# Reading a minibinder interface, mutation by mutation

The target was a bacterial protein containing a polymerase beta nucleotidyltransferase domain. Its site combined a loop with a helical surface of mixed hydrophobic and charged side chains, and its partner was a helical minibinder of 63 residues.

Target sequence: MIRQRPLPSDIHDRLHTLGKALERCGGIVFAYLFGGAGKERLDPLSDVDVAVYLDAGVEPGEARLEVVGAATRHLGTDEVDIVILNTAPIALVGRILQSRRVILERDPQRRHRFESLALRHFLDFRVLERRLLAWRYPRG

Starting binder: MPITKKQELIRYRFSKLALSFIIFGPDPEIREELKSNLVNFIKENKDDIPEEFIKLIEKELKQ

All structures and binding effects here were predicted from computer models, not measured. Each candidate was made from the best design so far, called the template, and compared with it.

## 1. Arg11Pro

Arg11, in the binder's first helix, lay against target Trp135 and Arg136 and hydrogen-bonded to the Trp135 backbone. With proline there, the binder was predicted to be a far looser partner. No reliable pose emerged, but proline cannot donate that bond and may also have distorted the helix.

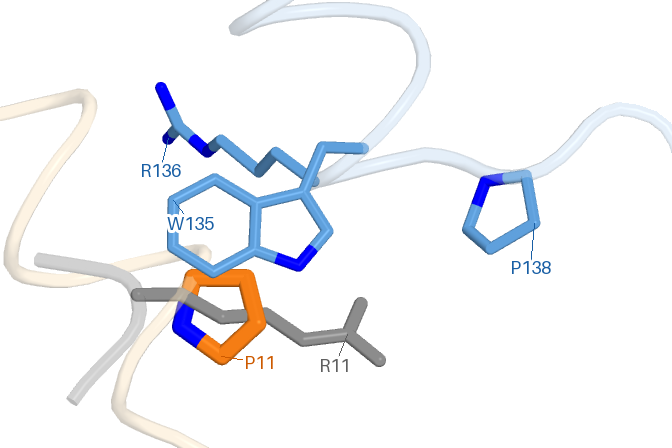
Arg11Pro near target Trp135 and Arg136, with the old side chain gray, the new one orange and target residues blue. Throughout, dashed lines are the polar contacts of just the one model drawn; the discussion ignores those that don't recur across predictions.

## 2. Arg11Tyr

Tyrosine next replaced the same arginine beside target Trp135 and Arg136. In the predictions, this candidate fell far short of the template. Its placement was uncertain, so loss of the backbone hydrogen bond is only a plausible cause.

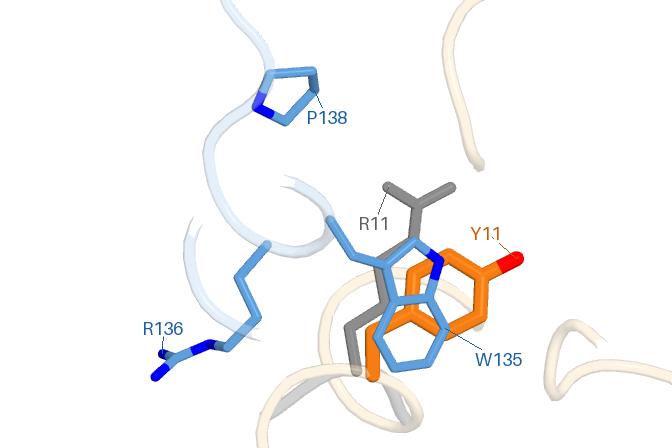
Arg11Tyr laid onto the template's pose, beside target Trp135 and Arg136.

## 3. Arg11Trp

This mutation put a larger ring where binder Arg11 met target Trp135 and Arg136. The variant was expected to bind far less strongly. It had no dependable pose either, and aromatic bulk apparently could not replace arginine's flexible reach.

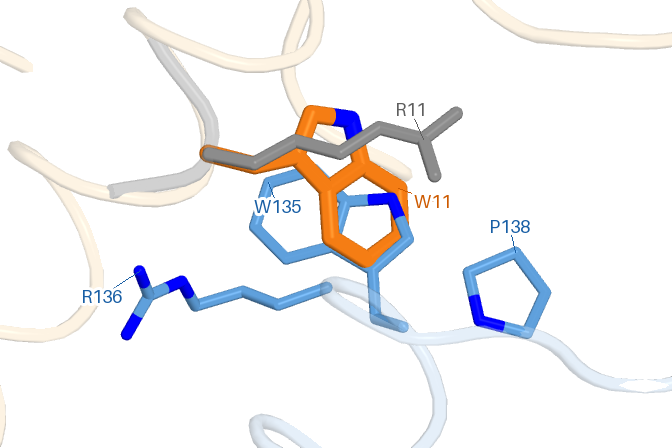
Arg11Trp overlaid on the template's pose, with target Trp135, Arg136 and Pro138.

## 4. Phe53Leu

Phe53, in the binder's third helix, rested on target Arg131, Leu132 and Trp135. The modelled interaction benefited from leucine, and this candidate became the template.

Leu53 kept the same partners. Elsewhere, binder Ile22 reached target Asp124 and binder Ile49 reached Trp135, while binder Ile57 left Leu128. The smaller hydrophobic side chain may have let the surfaces settle together better.

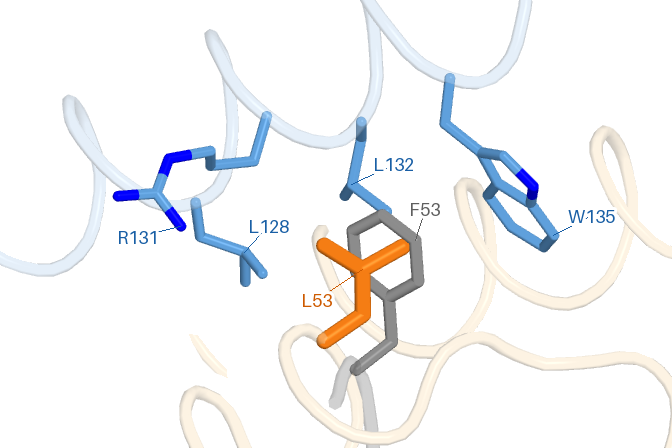
Phe53Leu among target Leu128, Arg131, Leu132 and Trp135.

## 5. Leu19Tyr

Leu19, in the binder's first helix, nestled against target Phe125, Glu129 and Leu132. Tyrosine made the binder a much looser predicted partner. The model found no convincing arrangement, perhaps because a large, polar-tipped ring fitted this mostly hydrophobic patch poorly.

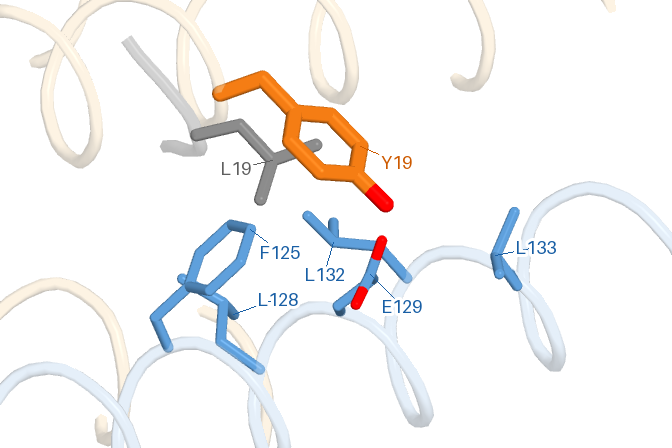
Leu19Tyr with target Phe125, Leu128, Glu129 and Leu132.

## 6. Ile22Gly

Further along that helix, Ile22 touched target His121, Asp124, Phe125 and Leu128, and its backbone hydrogen-bonded to His121. The glycine variant's computed standing was far below the template's.

Gly22 made a backbone hydrogen bond with target Ala91 instead. The binder's third helix gained contacts, but its Ile23 lost both target Pro89 and a backbone bond to Ile90. Removing the side chain probably cost hydrophobic packing and let the binder shift.

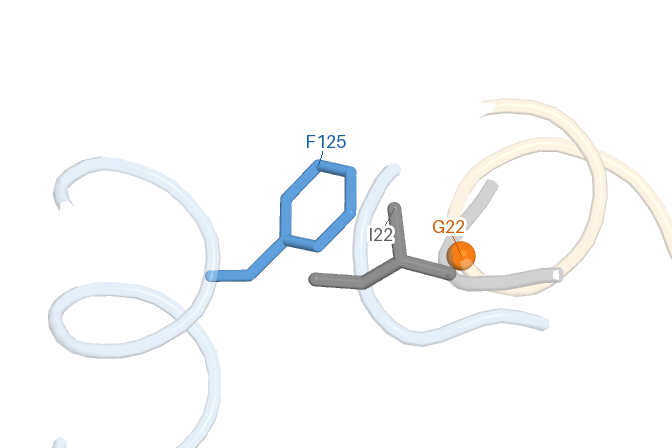
Ile22Gly near target Phe125, with the old binder laid onto the new pose.

## 7. Leu19Arg

Here arginine replaced the binder leucine facing target Phe125, Glu129 and Leu132. Binding was predicted to be far weaker. Arg19 formed a salt bridge with Glu129 but gave up the packing on Phe125 and Leu132, suggesting that a charge pair could not make up for leucine's hydrophobic fit.

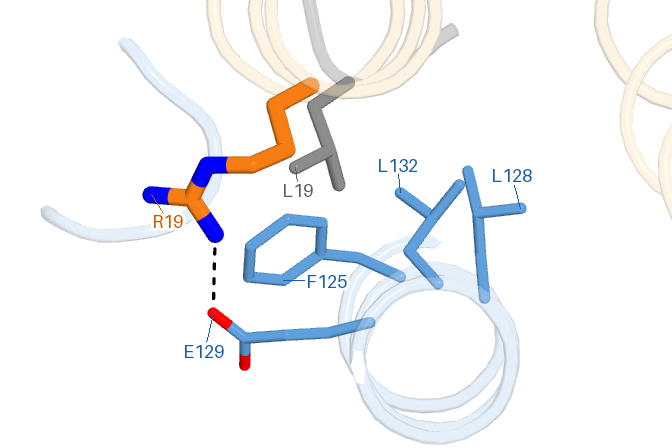
Leu19Arg beside target Phe125, Glu129 and Leu132.

## 8. Asp48Leu

Asp48, in the binder's second helix, only grazed target Trp135. The computed interaction was essentially unaffected by leucine, and the template stayed. Leu48 was just as peripheral, which probably explains why trading a charge for a hydrophobic group mattered so little.

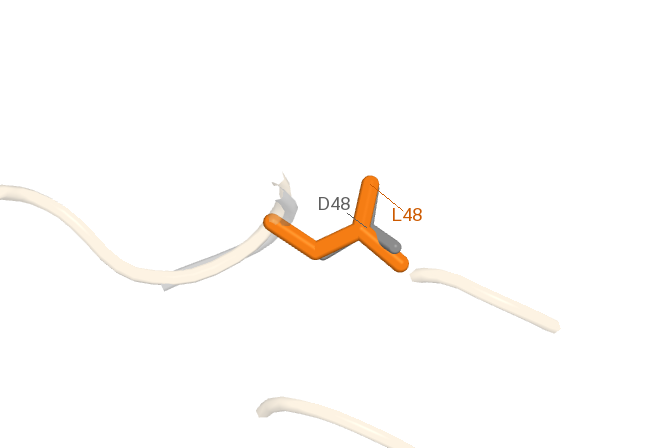
Asp48Leu, with no target residue near enough to be drawn.

## 9. Pro26Arg

Pro26 sat in a binder loop, against target Thr87 and His121. Arginine made the binder a tighter predicted partner, and the mutation joined Phe53Leu in the template.

Arg26 hydrogen-bonded to the backbone of target Leu85, Asn86 and Ala88 and leaned on Ile90. Loops often leave carbonyl oxygens exposed, and arginine's long, donor-rich side chain seems well suited to those here.

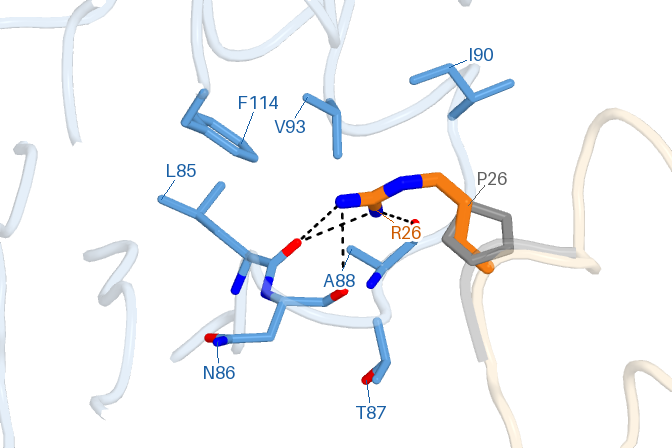
Pro26Arg with target Leu85, Asn86, Thr87, Ala88 and Ile90.

## 10. Arg11Leu

Binder Arg11, still bonded to the target's Trp135 backbone and touching Arg136, was changed to leucine. This candidate was predicted to underperform the template by a wide margin. No trustworthy pose was available to show why, though leucine's side chain cannot form hydrogen bonds.

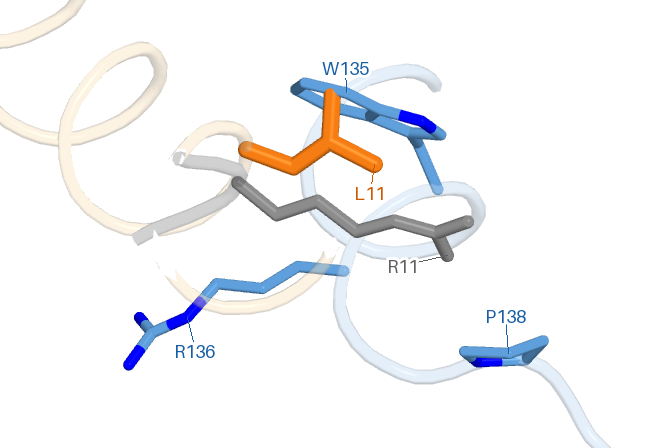
Arg11Leu placed on the template's pose, near target Trp135 and Arg136.

## 11. Arg11Phe

Phenylalanine then took that arginine's place next to target Trp135 and Arg136. The variant was expected to bind less strongly.

Phe11 contacted target Leu132, Trp135 and Arg136, but the hydrogen bond was gone. Other contacts shifted too, with target Arg136 losing binder Tyr12 and gaining Ile3. The added packing apparently did not repay the missing bond.

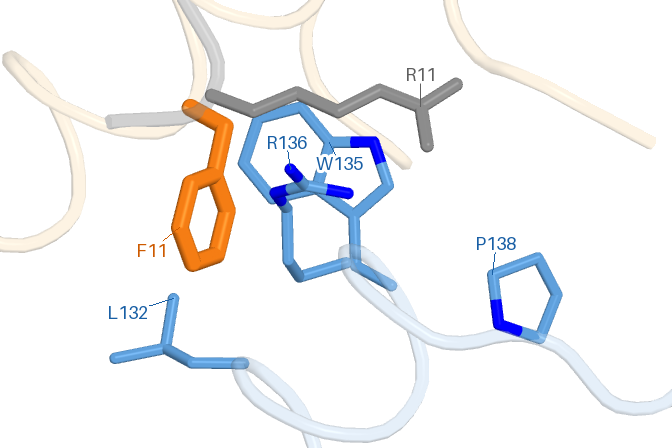
Arg11Phe alongside target Leu132, Trp135 and Arg136.

## 12. Gln63Ser

Gln63, at the binder's C-terminus, had no lasting contact with the target. With serine, the modelled interaction was about the same, and the mutation was not kept. Ser63 found no stable partner either, consistent with a position outside the interface.

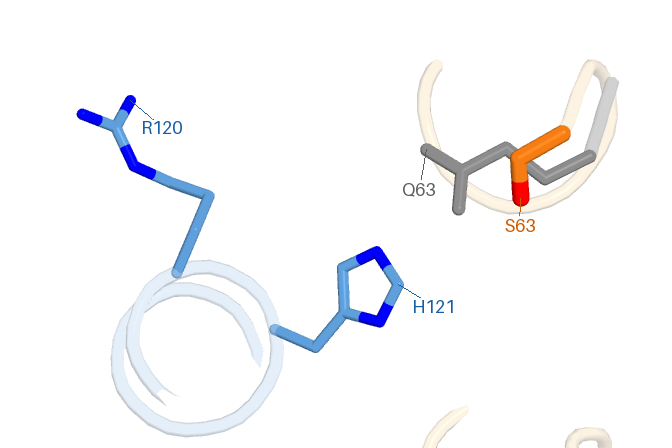
Gln63Ser with target Arg120 and His121.

## 13. Glu60Tyr

Glu60, in the binder's third helix, held its negative charge near that of target Asp124. With tyrosine there, the target was predicted to find the binder a tighter partner, and this became the template.

Tyr60 lay against target His121 and Asp124 and hydrogen-bonded to Asp124. Relief of repulsion and the new contacts may both have helped, and this mutation could not separate the two.

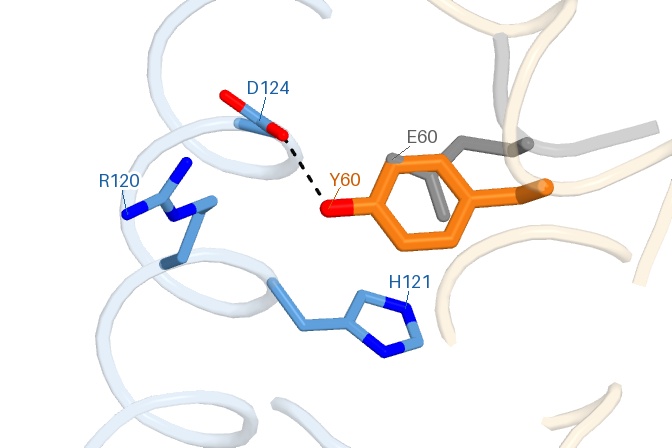
Glu60Tyr near target Arg120, His121 and Asp124.

## 14. Ile23Phe

Ile23, in the binder's first helix, touched target Pro89 and Phe125 and shared a backbone hydrogen bond with Ile90. The phenylalanine variant trailed far behind the template in the predictions.

Phe23 kept those contacts and added target Ala91, but His121 lost its bond to binder Ile22 and its contact with Arg26. The ring may have displaced its neighbours, although these changes hardly explain so large a drop.

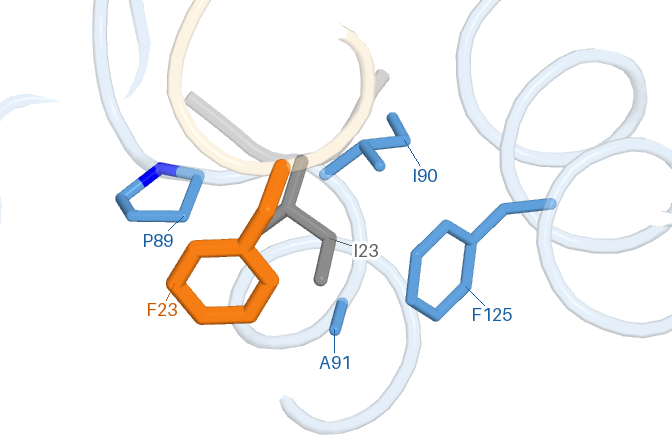
Ile23Phe among target Pro89, Ile90, Ala91 and Phe125.

## 15. Arg26Glu

This mutation reversed the charge of binder Arg26, which bonded to the target loop's backbone and touched Thr87, Ile90 and His121. Computed binding was weaker. Glu26 retained only the His121 contact, probably because a carboxylate cannot donate hydrogen bonds to backbone carbonyls.

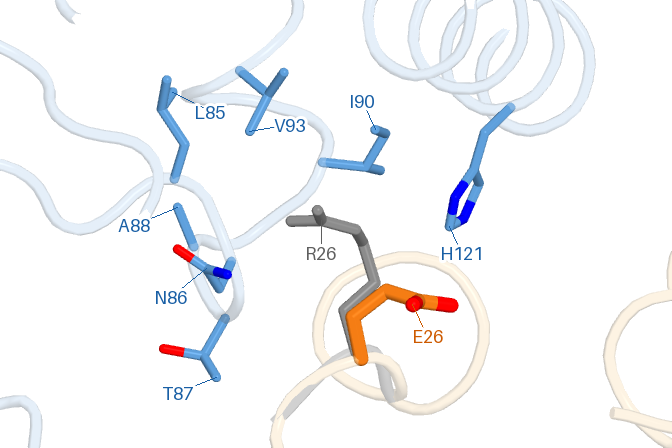
Arg26Glu with target Leu85, Asn86, Ala88 and His121.

## 16. Leu53Glu

Binder Leu53 was tucked against target Arg131, Leu132 and Trp135. The predicted interaction suffered greatly with glutamate, and the pose became uncertain. Despite the positive Arg131 nearby, burying a charge against leucine and tryptophan was likely too costly.

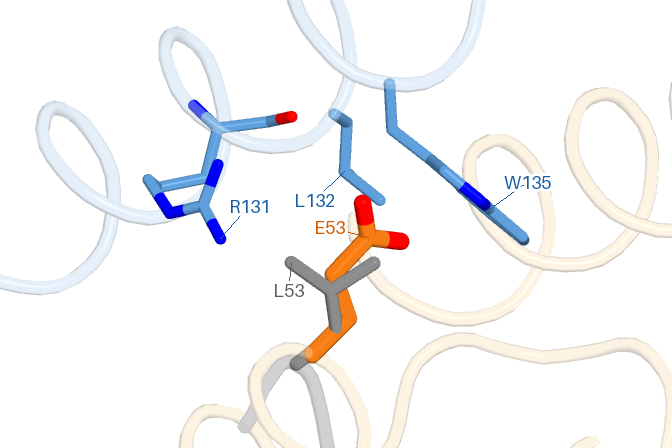
Leu53Glu superimposed on the template's pose, with target Arg131, Leu132 and Trp135.

## What this target wants from a binder

The best design was candidate 13, carrying Pro26Arg + Phe53Leu + Glu60Tyr. It was predicted to bind far better than the start, with a confidently modelled interface.

Final binder: MPITKKQELIRYRFSKLALSFIIFGRDPEIREELKSNLVNFIKENKDDIPEELIKLIEKYLKQ

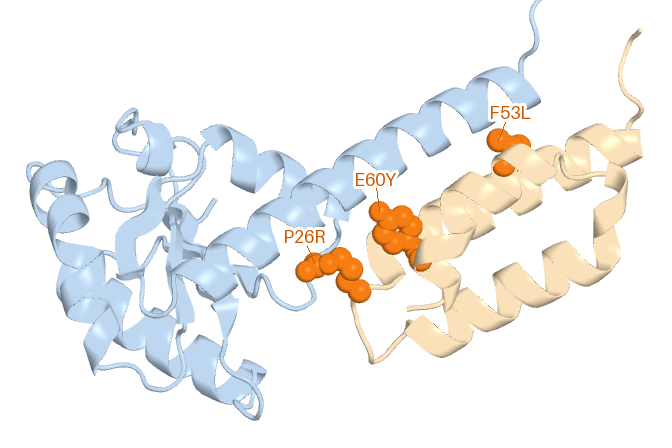
The final complex, with the target pale blue, the binder pale orange and side chains that differ from the start as orange spheres.

The predictions favored medium-sized aliphatic side chains on the target's hydrophobic surface: binder Leu19, Ile22 and Ile23 around target Phe125, and binder Leu53 against target Leu132 and Trp135. Around that core, they favored hydrogen-bond donors: binder Arg11 for the Trp135 backbone, Arg26 for the loop backbone from Leu85 to Ala88, and Tyr60 for Asp124.

The mutations tried at binder positions 48 and 63 made little difference. The models argued against proline, leucine or aromatic residues at 11, larger rings at 19 and 23, glycine at 22, arginine at 19, and glutamate at 26, 53 or 60.